Side-chain swaps in a minibinder against a DUF4326 domain-containing protein

The target was a DUF4326 domain-containing protein from Actinomycetes.

Target sequence: MSNERAASTVRAGGPRRVQLHRTRGWRKPPGVVVVARPSRWGNPFRLSGPDRVVDTLGDEPVVITCSRGASRATAVAMFRAALRDGELPFDGATVVAELSGHDLACWCPLLDADGAPVPCHADVLLEVANAGRPR

Starting binder sequence: MDWETLEKIKEIVAKEDVDNVVVRLNRKGRPLLIVILDGKAYWFRVEKNHIHEEAPFASAGPLTEEEKQQMYRDAKRIVAAVKKVLQ

The two are predicted to dock like this:
């Protein structure tokens, strides 16, 4: 049985998450779609430190406090919930139509300093966009 | 569901040694419970007389079988706590 890579944020054999870089000489691979803000795909639940998320979805920002460094996991979970509940300026059908089959790029690192996967709203978009694809 | 019940749910789930508890009403007024534990997100649709798990996920890649089993145990523990409020 082959091992799947721990660094992958999408199941092996499909579109994957790509980290954006600003280093000289780095170029986004062809066909990759940027899902970081300010694109329409951006996560409106913004990180503000390890224990703080700023919900920018409504007319006024709302601060959400968490603990134990849970802000990133919280922001991604809120993004998934907002997509499912129809609270984003796009829906799952739009995600499938426009993002299916594309690698998705965001600034979030793929792995943290300990080599553990770093969650990103791009993972949610990948899952939704590609859920119906044949293997 | 009223605000007092939602606050009781938030309080009882916070005692389950989790990293974060968020209760939201979506724009249609339907409650959603989000729990963060060990970098994994759990979310539950809470109804007047029941709770069901929507999709407890690690949002950061594939899970080992051991991690999946732990997530099921933790999700059951959270559901049990919420059910004490919904009686």
């Amino acid at each position: 049985m082959s091992n799947e890579r721990a660094a992958s944020t999408v199941r092996a054999g499909g579109p994957r998450r790509v980290q954006l870089h600003r280093t000289r000489g780095w170029r986004k691979p062809p066909g990759v779609v940027v899902v970081a803000r300010p694109s329409r795909w951006g996560n409106p639940f913004r990180l503000s430190g390890p224990d703080r998320v700023v919900d920018t979805l409504g007319d006024e920002p709302v601060v959400i406090t968490c603990s134990r460094g849970a802000s990133r996991a919280t922001a991604v979970a809120m993004f998934r919930a907002a997509l499912r509940d129809g609270e984003l300026p796009f829906d799952g059908a739009t995600v499938v139509a426009e993002l299916s089959g594309h690698d998705l790029a965001c600034w979030c690192p793929l792995l943290d300093a300990d080599g553990a996967p770093v969650p990103c709203h791009a993972d949610v978009l990948l899952e939704v966009a590609n859920a119906g694809r044949p293997r | 569901m009223d605000w007092e019940t939602l606050e009781k749910i938030k309080e009882i789930v916070a005692k389950e040694d989790v990293d974060n508890v968020v209760v939201r009403l979506n724009r249609k007024g339907r409650p959603l419970l989000i729990v963060i534990l060990d970098g994994k997100a759990y979310w539950f649709r809470v109804e007047k007389n029941h709770i069901h798990e929507e999709a407890p996920f690690a949002s950061a890649g594939p899970l080992t079988e051991e991690e999946k089993q732990q997530m099921y145990r933790d999700a059951k523990r959270i559901v049990a706590a919420v059910k004490k409020v919904l009686q």

All structures and effects described here are computed predictions, plausible but unverified by experiment.

The first design combined Val18Glu and Arg45Phe in the binder, and its predicted affinity was about the same as that of the starting design. Loop position 18 only grazed the target with either side chain. On the third strand, Arg45 had formed a salt bridge with target Asp85 while lying near the like charge of target Arg84. Phenylalanine gave up both and rested against Asp85, and the pose shifted. Gains and losses may have cancelled, and the starting design remained the running best.

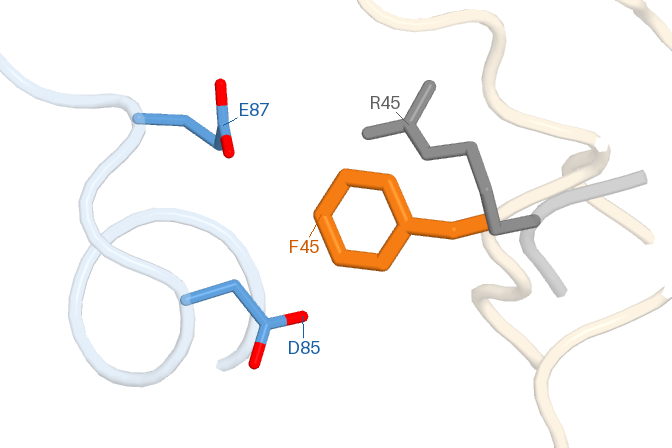
Arg45Phe near target Asp85 and Glu87, with the old binder laid onto the new pose, the old side chain gray, the new one orange and target residues blue. In every panel, a dashed line is a polar contact in that particular model; the text counts only contacts that most of the models share.

Asp19Val, on the binder's first strand, likely disfavored complex formation by a wide margin. The aspartate had made backbone hydrogen bonds with target Ser67 and both packed and paired its charge with target Arg68. With valine, no reliable pose emerged. Valine cannot form a salt bridge, which suggests that the charge helped anchor this strand.

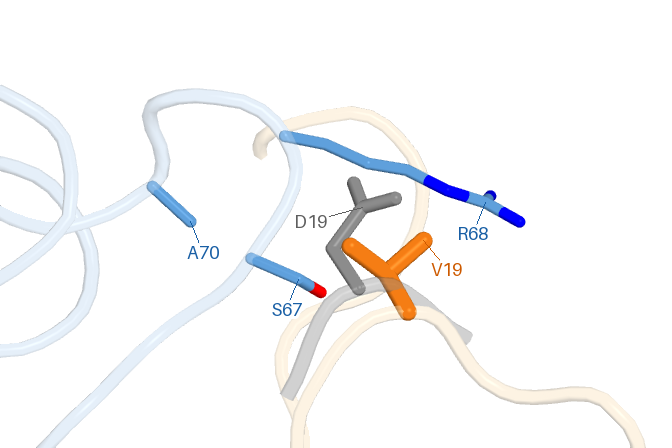
Asp19Val with target Ser67, Arg68 and Ala70.

For Val18Leu with Ile36Lys, the computed effect on binding was strongly unfavorable. Ile36, on the binder's second strand, had packed against Ala73 and Thr74 of a target helix, whereas Val18 had only brushed target Arg68. The variant could not be placed with confidence. A charge on that small, largely nonpolar patch is a plausible cause, although the swaps were not separated.

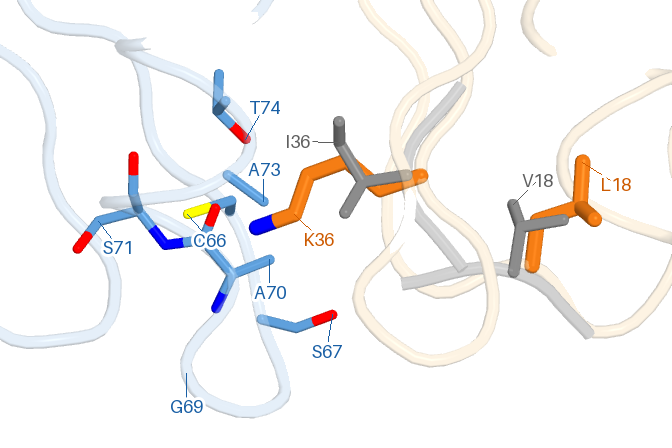
Ile36Lys and Val18Leu laid onto the earlier pose, with target residues including Ser67, Ala73 and Thr74.

There was reason to expect that Ile34Val made binding weaker. Ile34, also on the second strand, had lain against Ala77 and Met78 of the same target helix, and the valine variant had no dependable pose. Valine is just one methyl group smaller, so the fit there probably relied on the full reach of isoleucine.

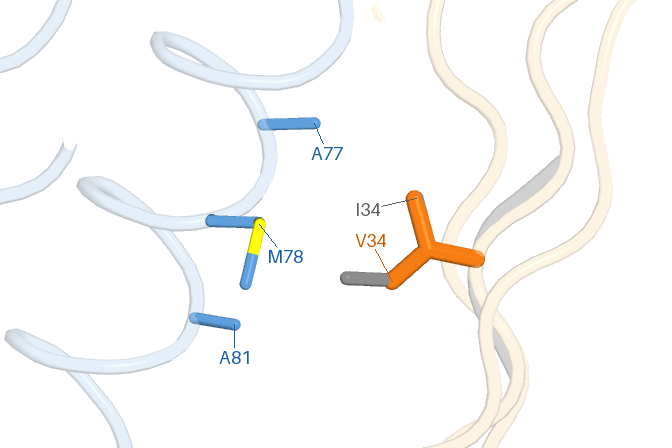
Ile34Val laid onto the earlier pose, with target Ala77, Met78 and Ala81.

With Ile36Trp in place, the binder plausibly bound the target worse. The isoleucine's packing on target Ala73 and Thr74 gave way to an uncertain pose. A rigid indole ring may have been too bulky to sit against the helix, however hydrophobic it was.

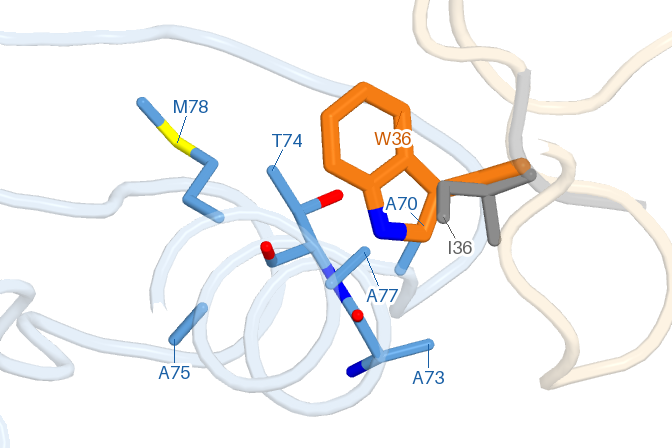
Ile36Trp laid onto the earlier pose, with target residues including Ala73, Thr74 and Ala77.

As for Leu25Ala, the binder was predicted to bind about as well as before. This first-strand position hardly reached target Glu87 with either residue, and binder Ala60 lost its contact with target Pro119 at no evident cost. The starting design was still the running best.

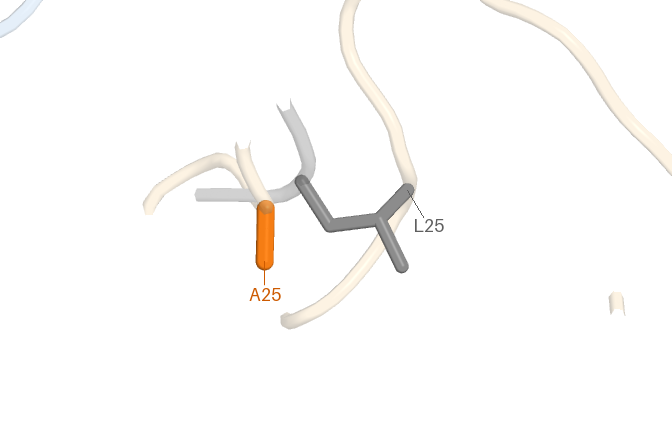
Leu25Ala, with no target residue close enough to be drawn.

The Tyr72Ala variant's predicted affinity rose greatly, and it became the running best. Neither residue at this site in the binder's second helix made lasting contact with the target. Elsewhere, binder Trp43 gained a hydrogen bond to the backbone of target Ala77 and stopped packing on Ala81 and Arg84, while binder Arg24 settled against target Phe45. Removing the ring may have let the binder seat itself differently, but the contacts gave no direct explanation.

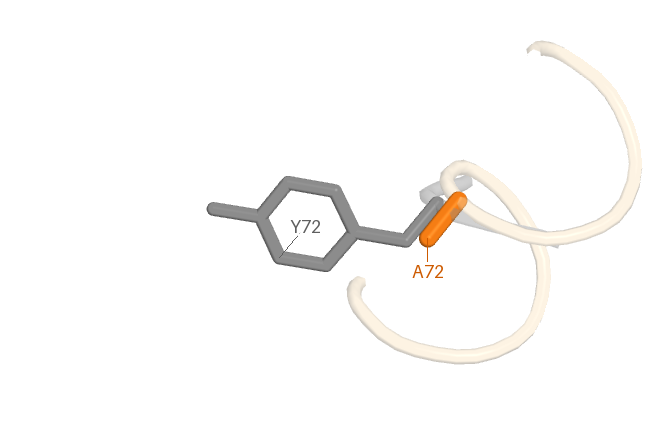
Tyr72Ala, with no target residue near enough to appear.

Val22Phe with Pro62Glu likely disfavored complex formation severely. Val22, on the first strand, had lightly touched target Ile64, Thr74 and Met78, while loop residue Pro62 had no steady contact. The model found no convincing pose. A phenyl ring could have crowded the interface, or losing the proline could have loosened the loop.

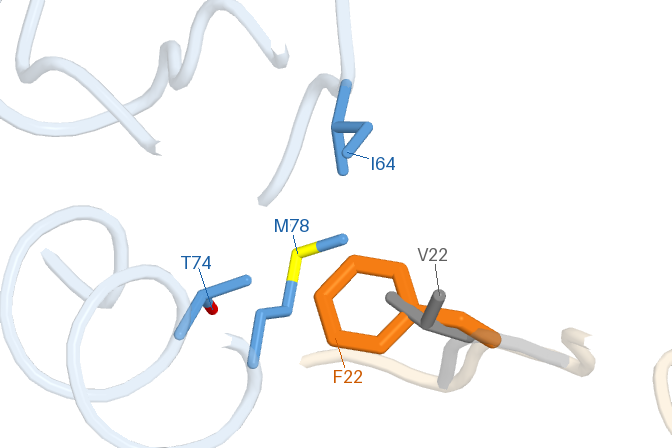
Val22Phe laid onto the earlier pose, with target Ile64, Thr74 and Met78.

The modelled effect of Ile36Val on binding was unfavorable. In the running best, Ile36 packed on target Ala70 as well as Ala73 and Thr74. Valine kept the latter contacts but fell short of Ala70. Together with the tryptophan result, this suggested a narrow preference for size.

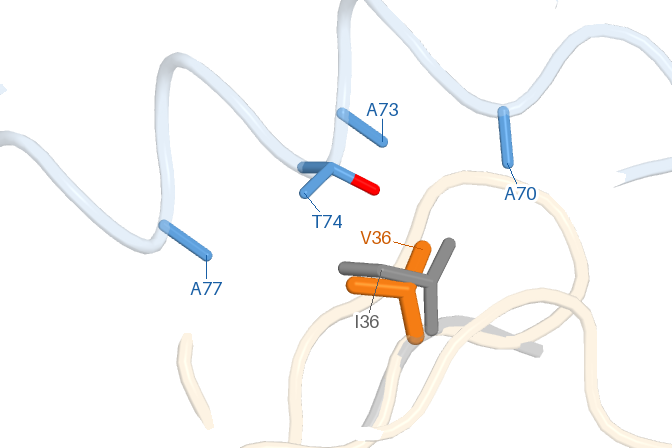
Ile36Val with target Ala70, Ala73, Thr74 and Ala77.

Asp17Thr with Asn20Asp was expected to make binding much weaker. In the binder's loop, threonine lost the salt bridge from Asp17 to target Arg68. On the first strand, Asn20 had packed on target Cys66 and hydrogen-bonded to Thr74, whereas aspartate bonded to the backbone of Ser67. The pose shifted, and binder Asp19 lost its backbone-to-backbone bond with Ser67. Either the missing charge or the replaced amide could have been responsible.

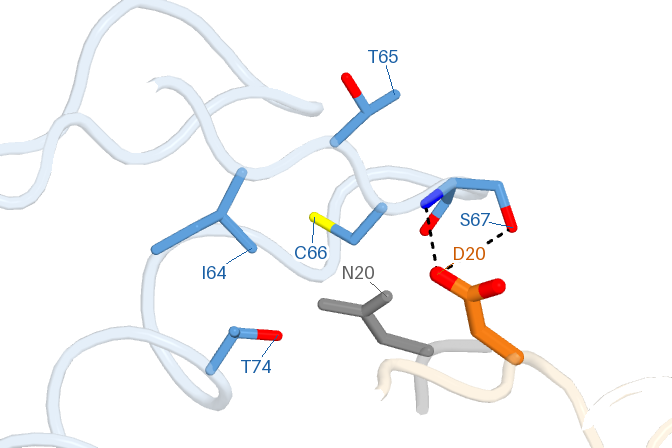
Asn20Asp with target residues including Cys66, Ser67 and Thr74.

Carrying Phe57Leu, the binder plausibly bound far worse. The phenylalanine, in a binder loop, had packed on target Val76 and Val124. Leucine lay against target Arg80 instead, and binder Ile34 lost touch with target Ala77. The smaller, nonaromatic side chain may have supported the surrounding interface less well.

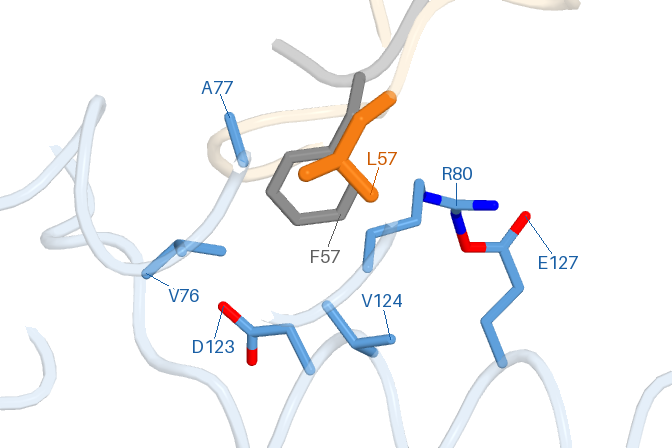
Phe57Leu with target residues including Val76, Arg80 and Val124.

After Asn26Ser, on the first strand, the binder was predicted to bind much less well. Both residues packed on target Asp85, but binder Arg45 now sat near the like charge of target Arg84, and binder Arg24 left target Met78. The longer amide may have suited this acidic edge better, though the contacts hardly accounted for so large a drop.

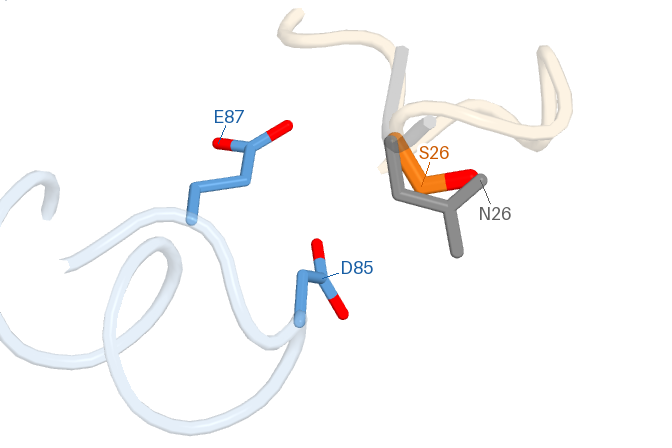
Asn26Ser with target Asp85 and Glu87.

The Ile36Gly variant's computed affinity fell sharply. Glycine kept none of the packing on target Ala70, Ala73 and Thr74, and the binder adopted a different pose. Isoleucine thus appeared to help fix the binder's place on the helix, although glycine could also have destabilized the strand.

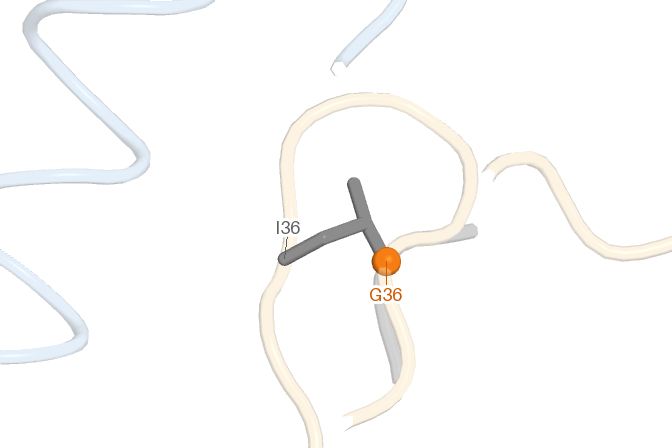
Ile36Gly, with the old binder laid onto the new pose and no target residue close enough to be drawn.

Phe57Tyr likely favored complex formation, and it joined Tyr72Ala in the running best. The packing on target Val76 and Val124 disappeared and tyrosine made no persistent contact, while binder Arg27 gained a hydrogen bond to the backbone of target Glu87. Given the leucine result, an aromatic ring may have mattered more than those valine contacts. The benefit of the hydroxyl remained unexplained.

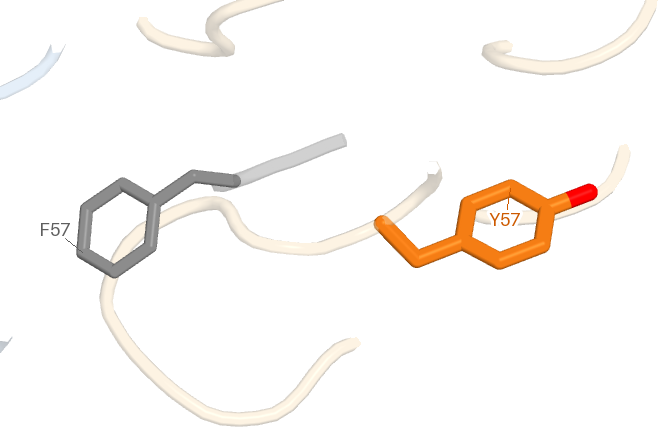
Phe57Tyr, with the old binder laid onto the new pose and no target residue near enough to appear.

For Ala14Ser, the predicted effect on binding was strongly unfavorable. This position in the binder's first helix had no steady target contact before or after. Yet binder Arg27 lost a backbone hydrogen bond to target Glu87, and binder Trp43 lost its bond to target Ala77. Serine favors helices less than alanine does, so the harm may have passed through the binder's fold.

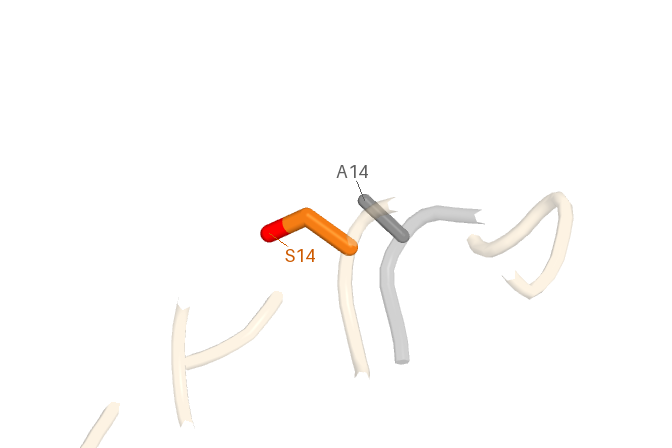
Ala14Ser, with no target residue close enough to be drawn.

There was reason to expect that Trp43Met weakened binding. On the third strand, tryptophan had packed on target Ala77 and Arg80 and hydrogen-bonded to the backbone of Ala77. Methionine packed only on target Ala81. It probably gave up the indole's broad surface and hydrogen bond without supplying a polar interaction in return.

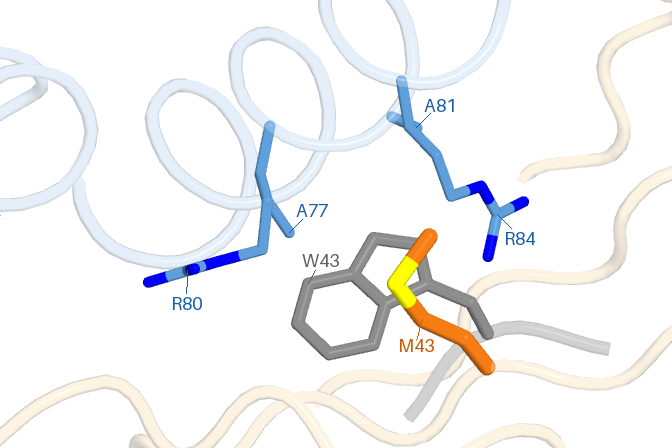
Trp43Met with target Ala77, Arg80, Ala81 and Arg84.

With Leu25Ala made again, now alongside Ala72 and Tyr57, the binder plausibly bound far worse. The faint contact with target Glu87 vanished, nearby binder Arg27 lost its hydrogen bonds to that residue, and binder Ile34 came off target Ala77. Leucine may have braced the adjoining loop in this version of the binder. A swap that was neutral in one background had proved costly in another.

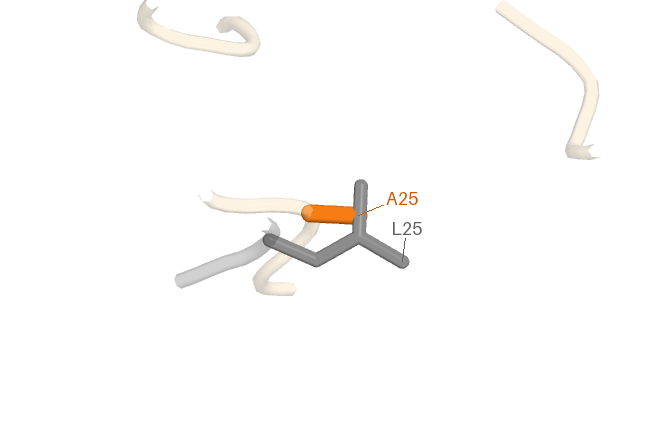
Leu25Ala, with no target residue near enough to appear.

As for Trp43Asp with Glu54Met, the binder was predicted to bind better, and both swaps entered the running best. Aspartate exchanged the tryptophan's contacts for a salt bridge with target Arg84. In the binder's loop, methionine gave up the salt bridge from Glu54 to that arginine but still packed against it. Binder Asn20 and Asn26 also gained hydrogen bonds, to the backbone of target Ser67 and to Asp85 respectively. Arg84 thus kept an acidic partner and gained a nonpolar neighbor, a plausible advantage, though neither swap could be credited alone.

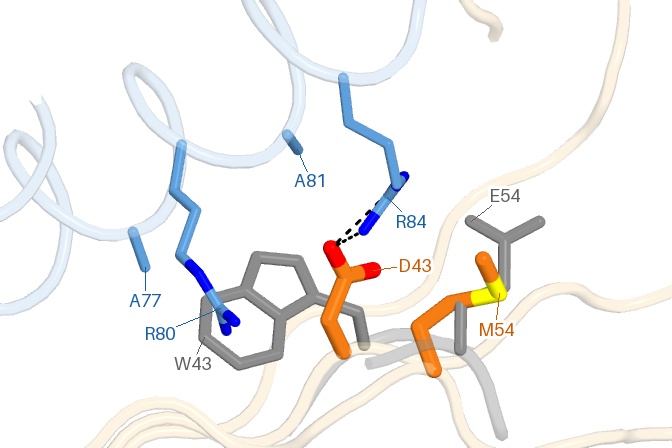
Trp43Asp and Glu54Met with target Ala77, Arg80, Ala81 and Arg84.

The variant with Asp17Glu and Arg27Lys showed a steep fall in predicted affinity. Both loop swaps preserved charge, yet glutamate only skimmed target Arg68, where aspartate had formed a salt bridge. Lysine kept the backbone hydrogen bond to target Glu87 and packed against it, while binder Asn20 lost its bond to target Ser67. The broken salt bridge was the likelier cause, although the lysine could have contributed.

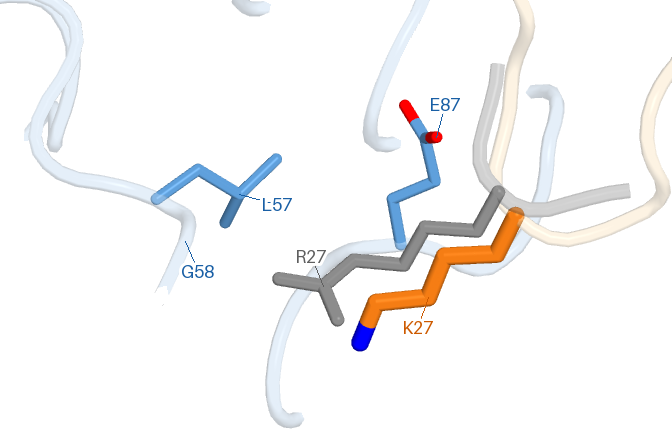
Arg27Lys with target Leu57, Gly58 and Glu87.

The best design overall carried Trp43Asp, Glu54Met, Phe57Tyr and Tyr72Ala. It was predicted to bind far better than the starting design, with a confidently modelled interface.

Final binder sequence: MDWETLEKIKEIVAKEDVDNVVVRLNRKGRPLLIVILDGKAYDFRVEKNHIHEMAPYASAGPLTEEEKQQMARDAKRIVAAVKKVLQ

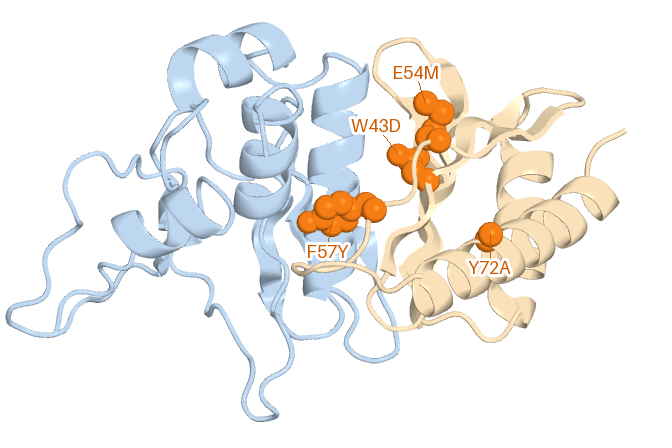
The final complex, with the target pale blue, the binder pale orange and side chains that differ from the start as orange spheres.

Taken together, the predictions favored a nonpolar center flanked by well-placed polar groups. Binder positions 34 and 36 wanted isoleucine against the target surface from Ala70 to Met78. Shortening either one was costly, as was a bulky ring at 36. On one flank, the favored residues were aspartates at binder positions 17 and 19 for target Arg68, and asparagine at 20 for target Ser67 and Thr74. On the other, they were binder Asn26 and Arg27 at target Asp85 and Glu87, with binder Asp43 and Met54 together at target Arg84. Position 57 favored an aromatic ring, preferably tyrosine, which finally rested on target Arg80.

Away from direct contact, the predictions favored alanine at binder positions 14 and 72 and leucine at 25. They argued against removing or displacing the acids near target Arg68, and against assuming that a swap is harmless because it is conservative or lies outside the interface.